The surface of this DUF559 domain-containing protein from Brevundimonas poses a mixed chemical problem. Nonpolar side chains on its helices and strands lie among charged ones, so a binder must cover the former while accommodating the latter. The binder here is a nanobody that reaches the site with its CDR1 and CDR3 loops. All structures and binding outcomes below come from computation, and none is measured in the laboratory.

Target sequence: MPDGISYTRAKAMRRVMTPPEARLWACLRGSRFRNLKYRRQHPVGPYILDFYCAAARLGVEIDGMGHASDEQAAHDRRRTAWLGGQGIKVIRLRAEDVRTELDGVLTFIGEAVRARLRD

Starting nanobody: QVQLVESGGGLVQAGGSLRLSCAVSGRLFGLYLNGWFRQAPGKEREFVAGIDGSGRSAYVADSAKGRFTISRDNAKNSVYLQMDSLKPEDTALYYCAAFANYTGETRLDESEVVYWGQGTQVTVSS

Computed backbone of the complex, before any changes:
């Protein structure tokens, strides 16, 4: 069983979305986008992905403009390496692109999914 | 939809230079990692150079390292391959390619290319 704190935290995060997350999720949920299932706030090992398509093993994350520190960069490298070991790749989207260029963002996600499914 | 159109190929003498251009149509050009591949007659297509969406991280294959430089101009939606000190072995059809820009990825594998250009011929005479 997952520990109670991790399970509760994951459920709470699924109910609370930032505006760009909500905008993208409205397009992805219910297999609306190219008939593929996406999950939001998907736990995988020690990490949680904003959105995840299991069929393509593709994570999709929306970054705000945060402060990049050496510690944060090191964490990101460890996370990327761990996910890669699981066969999972991640694309990062800027919140502004989701806000102002949503159709292009969806096209990009579809392209990344197609590339993953070719093999 | 993204379209890639190469230009700048041609015939050049060994030791010469050429600059290849790739005009990229479509929105969100900066989301893509872009690169160049080439295919010589009778050989497999091979990676030449790649550059991320910001233009700050670039990688050049060992066979071209020190001679070729990749760059991009996001204001013009263009990617460039400057080829100096050309050798007859550089003779090939050169393709512009666009990749999904996965976090932490620096490998540019042909299997991950999302869009290809039509190719531009480079011929280096001895």
């Amino acid at each position: 069983m997952p520990d109670g704190i991790s399970y509760t935290r994951a459920k709470a995060m699924r109910r609370v979305m930032t505006p760009p997350e909500a905008r993208l999720w409205a397009c992805l949920r219910g297999s609306r986008f190219r008939n593929l299932k996406y999950r939001r706030q998907h736990p995988v090992g020690p990490y949680i992905l904003d959105f995840y398509c299991a069929a393509a093993r593709l994570g999709v994350e929306i970054d705000g403009m945060g402060h990049a520190s050496d510690e944060q960069a090191a964490h990101d490298r460890r996370r990327t390496a761990w996910l890669g070991g699981q066969g999972i790749k991640v694309i990062r989207l800027r919140a502004e692109d989701v806000r102002t260029e949503l159709d292009g963002v969806l096209t990009f996600i579809g392209e990344a999914v197609r590339a993953r499914l070719r093999d | 939809q993204v379209q890639l159109v190469e230009s700048g190929g041609g015939l050049v003498q060994a030791g010469g230079s050429l600059r290849l251009s790739c005009a990229v149509s479509g929105r969100l050009f900066g989301l893509y990692l872009n690169g160049w591949f080439r295919q010589a007659p009778g050989k497999e297509r091979e990676f030449v150079a790649g550059i991320d969406g910001s233009g700050r991280s670039a990688y050049v294959a060992d066979s071209a390292k020190g001679r070729f430089t990749i760059s991009r101009d996001n204001a013009k939606n263009s990617v460039y391959l400057q080829m100096d000190s050309l050798k007859p072995e550089d003779t090939a059809l050169y393709y512009c390619a666009a990749f999904a820009n996965y976090t932490g990825e620096t490998r540019l594998d042909e299997s991950e290319v999302v869009y290809w250009g039509q190719g531009t011929q480079v011929t280096v005479s001895s």

Residues are numbered sequentially along each chain, without an antibody numbering scheme. Every swap is made in the nanobody, and each candidate is built on and compared with the running best, initially the starting design.

## Candidate 1

Leucine in place of Tyr32, with phenylalanine in place of Tyr102, probably brings a large loss in predicted affinity. In CDR1, Tyr32 lies against target Phe108 and Glu111 and hydrogen-bonds to the latter. In CDR3, Tyr102 covers target Leu58, Lys89 and Ile91. Both swaps remove a hydroxyl, but the candidate has no reliable placement, and their effects cannot be separated.

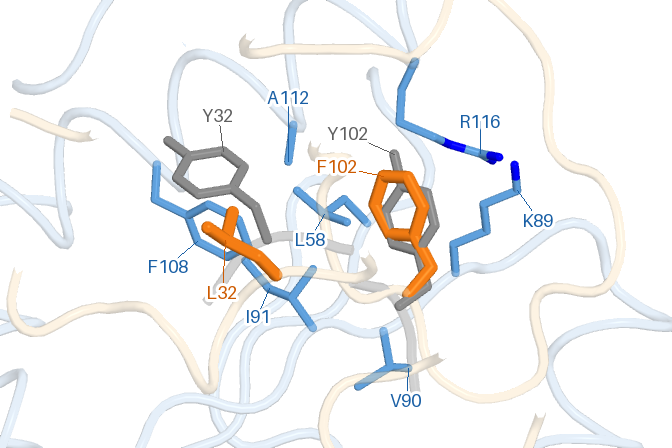
Leucine at 32 and phenylalanine at 102 near target Leu58, Lys89, Ile91 and Phe108, with old side chains gray, new ones orange and target residues blue. Here and below, any dashes link polar atoms that lie close in one sampled model; the text follows the consensus of the predictions, so the two can differ.

## Candidate 2

The form with phenylalanine in place of Tyr32 and lysine in place of Gly104 is predicted to grip the target far less tightly. Its position on the target is uncertain. Phenylalanine cannot hydrogen-bond to target Glu111, a possible cause, but lysine also adds bulk and charge where the CDR3 glycine only grazes target Thr80.

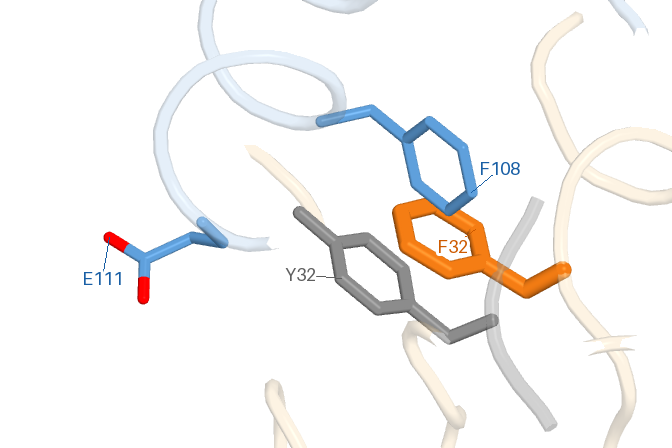
Phenylalanine in place of Tyr32, beside target Phe108 and Glu111.

## Candidate 3

With proline in place of Leu31, the complex is expected to be much less stable. The CDR1 leucine rests on target Phe108, a good nonpolar match. No dependable pose emerges for proline, which may both shorten that reach and distort the loop.

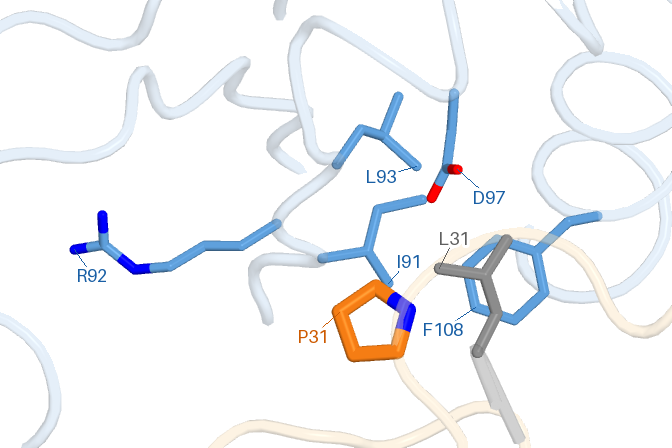
Proline in place of Leu31, overlaid on the earlier design's pose near target Leu93 and Phe108.

## Candidate 4

The binder bearing aspartate in place of Glu112 is predicted to engage the target about as tightly as the running best does. The shorter CDR3 side chain gives up a salt bridge to target Lys89, while the backbone of binder Ser111 gains a hydrogen bond to target Arg118. The bridge seems dispensable or easily offset.

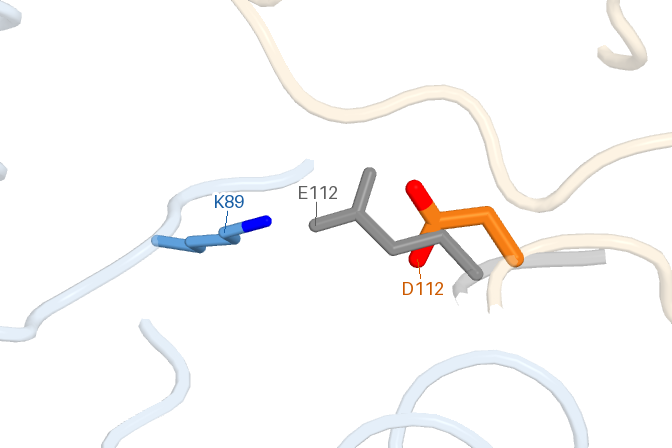
Aspartate in place of Glu112, with target Lys89.

## Candidate 5

Following the swap to histidine in place of Val114, the modelled complex is less stable. This CDR3 valine sits against target Glu111. A larger, polar ring may fit poorly there, though the pose is too uncertain to confirm it.

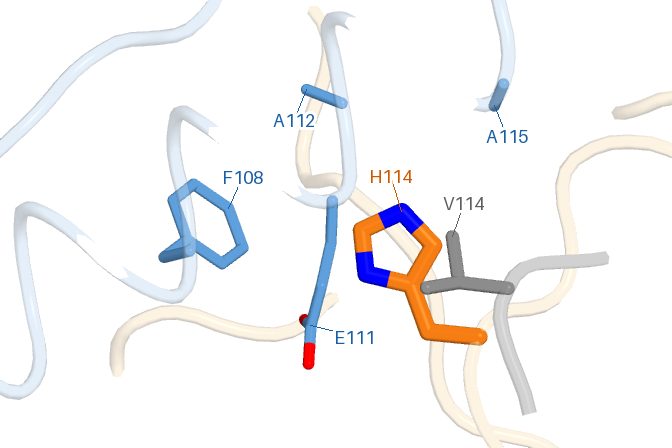
Histidine in place of Val114, near target Phe108, Glu111 and Ala115.

## Candidate 6

Predicted affinity with methionine in place of Ser111 is essentially unchanged. The CDR3 serine brushes target Arg118 and Asp119, and methionine brushes only Arg118, apparently finding little to cover. Binder Tyr102 gains a hydrogen bond to the backbone of target Ala112, without evident benefit.

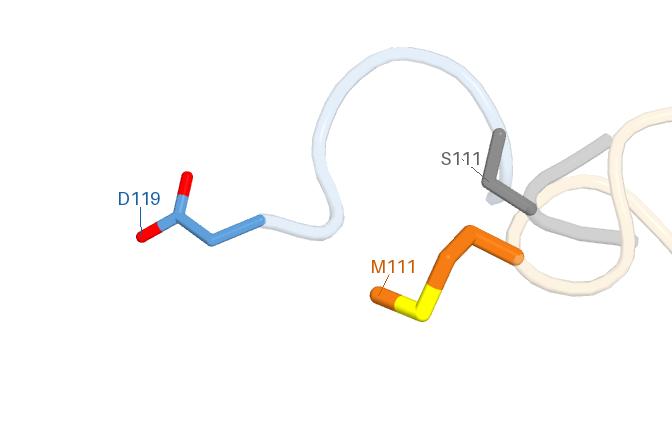
Methionine in place of Ser111, with target Asp119.

## Candidate 7

Tyrosine in place of Glu112 probably brings a gain in predicted affinity, and this candidate becomes the running best. The salt bridge to target Lys89 disappears, and the ring makes only marginal contact there. The benefit may be indirect: binder Asn101 settles against target Phe108, and binder Tyr102 against target Ala112, hydrogen-bonding to its backbone. Binder Thr103, however, loses its packing with target Arg92.

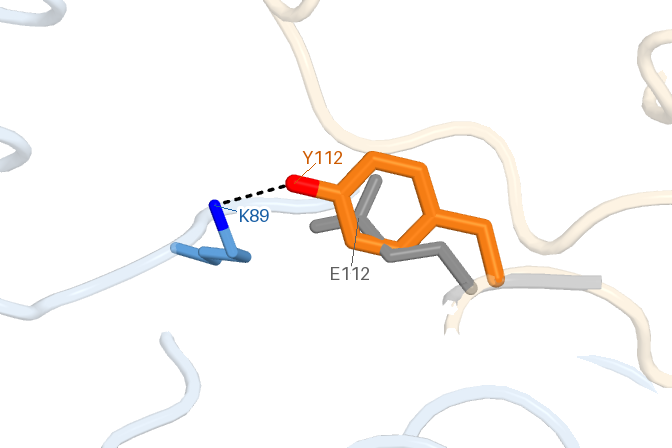
Tyrosine in place of Glu112, beside target Lys89.

## Candidate 8

The form with tryptophan in place of Leu28 is predicted to hold the target far less tightly. The CDR1 leucine fits against target Asp97, Glu101, Gly104 and Val105. Tryptophan reaches target Asp103 but leaves Asp97 and Val105. Binder Tyr32 also loses its hold on target Glu111, and binder Thr103 its packing with target Val90, suggesting that the large ring shifts the whole interface.

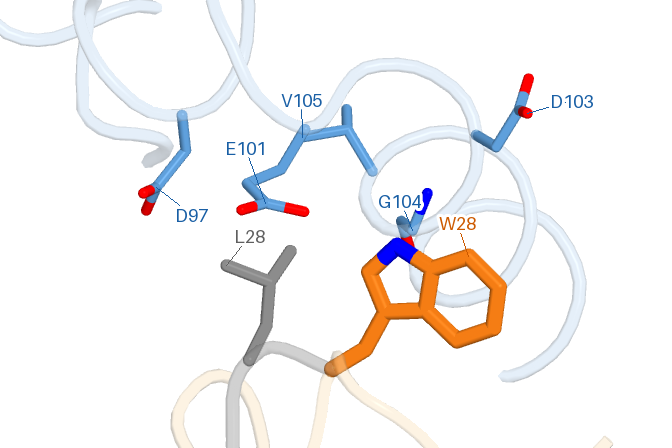
Tryptophan in place of Leu28, among target Asp97, Glu101, Asp103, Gly104 and Val105.

## Candidate 9

With lysine in place of Arg27, the complex is expected to be about as stable as before. The CDR1 arginine forms a salt bridge with target Glu101, whereas lysine simply leans against it. Binder Ser111 gains a backbone hydrogen bond to target Arg118, and binder Asn101 slips off target Phe108. This bridge also appears replaceable.

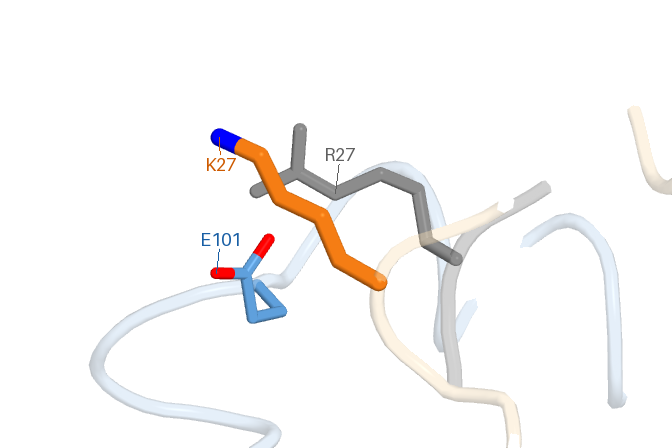
Lysine in place of Arg27, beside target Glu101.

## Candidate 10

The binder bearing valine in place of Thr103 is predicted to engage the target more tightly than the running best does, and the swap is kept. Valine retains the backbone-to-backbone hydrogen bond with Val90 on a target strand, giving up threonine's additional bond to that backbone. Its packing extends beyond target Thr80 and Val90 to Ile91 and Arg92. Trading a hydroxyl for a methyl plausibly suits this strand by adding nonpolar contact without changing shape.

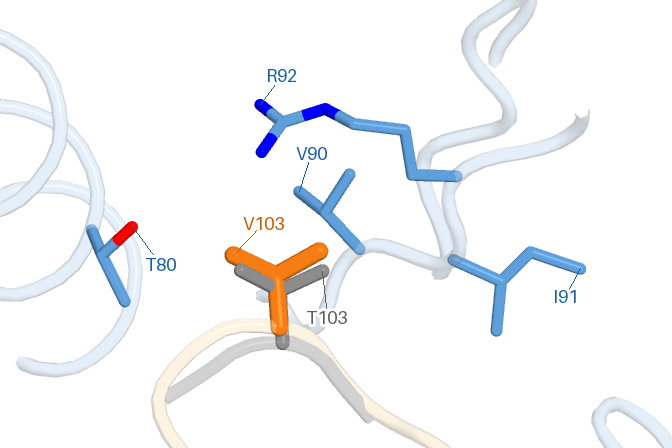
Valine in place of Thr103, against target Thr80, Val90, Ile91 and Arg92.

## Candidate 11

With isoleucine in place of both Asn101 and Val103, the modelled complex is less stable. Position 101 stays in light contact with target Val90, Ile91 and Phe108. Ile103 keeps the backbone hydrogen bond but no longer packs against target Val90 or Ile91, and binder Tyr112 loses a hydrogen bond to target Lys89. Extra bulk may unseat CDR3, though either swap could be responsible.

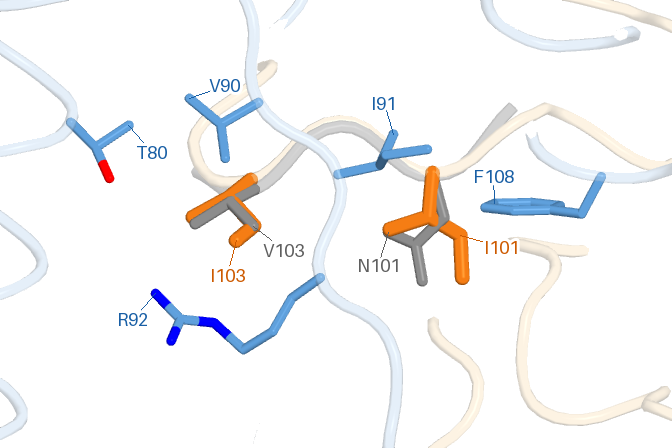
Isoleucine at 101 and 103, near target Thr80, Val90, Ile91, Arg92 and Phe108.

## Candidate 12

Predicted affinity with valine in place of both Ala100 and Tyr115 is about the same. Val100 presses on target Phe108 and Ala112, where alanine only skims Ala112. Val115 loses tyrosine's packing and hydrogen bond with target Glu111, and binder Val103 leaves target Ile91. Gains and losses may cancel within CDR3.

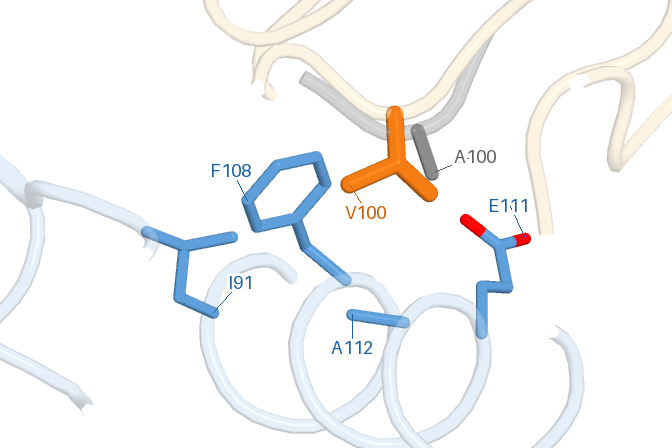
Valine in place of Ala100, near target Phe108 and Ala112.

## Candidate 13

Phenylalanine in place of Tyr102, with leucine in place of Asp109, probably raises predicted affinity, and both are carried forward. Phe102 still covers target Leu58, Lys89, Ile91 and Arg116, but gives up tyrosine's packing and hydrogen bond with target Ala112. Position 109, also in CDR3, has no persistent contact before or after. The contacts do not explain the gain, but tolerance of Phe102 here casts suspicion on the Tyr32 swap in the first candidate.

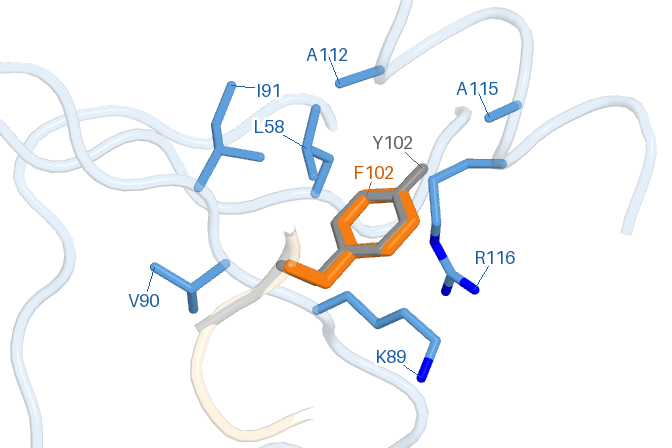
Phenylalanine in place of Tyr102, among target Leu58, Lys89, Ile91 and Arg116.

## Candidate 14

The form with aspartate in place of Phe102 and arginine in place of Ser111 is predicted to grip the target far less tightly. Of the ring's partners, Asp102 retains only target Ile91. Binder Val103 loses its backbone bond to target Val90, and binder Glu105 its salt bridge to target Lys89. Arg111 gains a salt bridge to target Asp119, but this presumably cannot offset putting a small, charged group on a largely nonpolar patch.

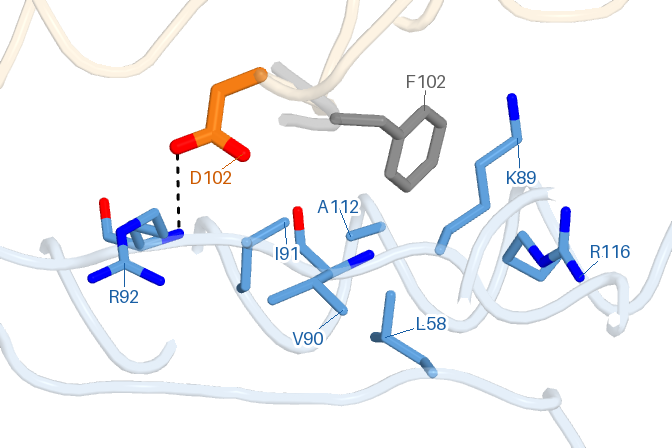
Aspartate in place of Phe102, near target Leu58, Lys89, Val90 and Ile91.

## Candidate 15

With glutamine in place of Phe99 and alanine in place of Val114, the complex is expected to be more stable, and this becomes the running best. Neither residue at 99, early in CDR3, contacts the target consistently, and Ala114 still meets target Glu111. Binder Ala100 gains packing with target Phe108, and binder Tyr112 with target Lys89 and Ala115, while contacts with target Ile91 and Arg118 lapse. The loop may reseat more favorably, but neither swap can be credited alone.

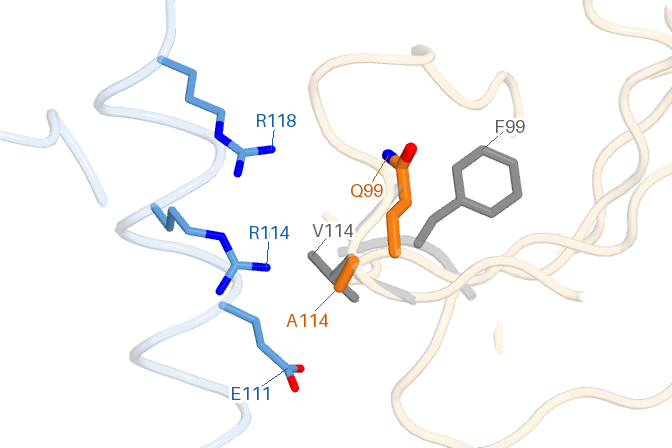
Glutamine at 99 and alanine at 114, with target Glu111, Arg114 and Arg118.

## Candidate 16

The binder bearing tyrosine in place of Leu28 is predicted to engage the target far less tightly than the running best does. Tyrosine hydrogen-bonds to the backbone of target Glu101 and stays against Gly104 but, like tryptophan, abandons Asp97 and Val105. This part of the target appears to suit a compact, branched side chain better than a ring.

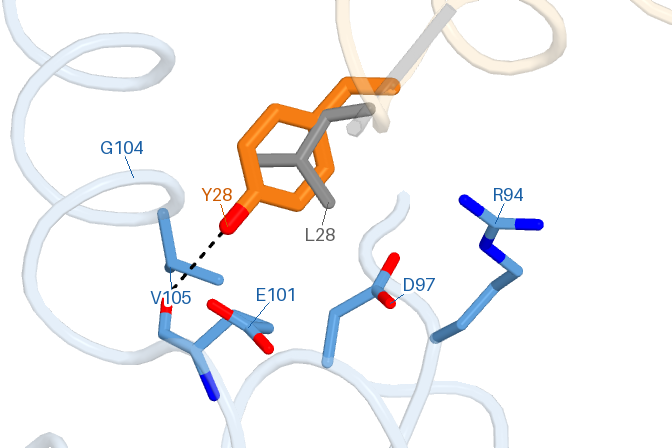
Tyrosine in place of Leu28, near target Asp97, Glu101, Gly104 and Val105.

## What the predictions favor

Candidate 15 is the best overall, with a confidently modelled interface and predicted binding far better than the starting design's. It carries Gln99, Phe102, Val103, Leu109, Tyr112 and Ala114.

Final nanobody: QVQLVESGGGLVQAGGSLRLSCAVSGRLFGLYLNGWFRQAPGKEREFVAGIDGSGRSAYVADSAKGRFTISRDNAKNSVYLQMDSLKPEDTALYYCAAQANFVGETRLLESYVAYWGQGTQVTVSS

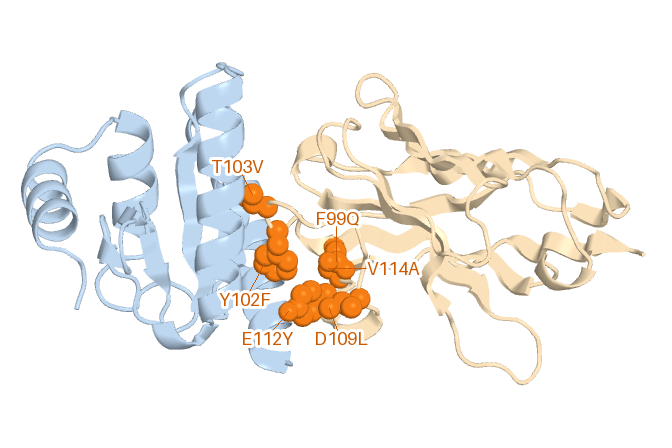
The final complex, with the target pale blue, the binder pale orange and side chains that differ from the start as orange spheres.

In CDR1, the predictions favor leucine at 28 against target Asp97 and Val105, leucine at 31 on target Phe108, and probably tyrosine at 32, hydrogen-bonded to target Glu111. In CDR3, they favor an aromatic ring at 102 over target Leu58, Lys89 and Ile91, and valine at 103, with its backbone paired to target Val90. Tyrosine is preferred to an acid at 112, and a small side chain suits 114. The starting salt bridges from binder positions 27 and 112 appear expendable.

The predictions argue against aromatic rings at 28, proline at 31 and histidine at 114. With less certainty, because those swaps come in pairs, they also disfavor removing the hydroxyl at 32, placing an acid at 102 and enlarging 101 and 103 together.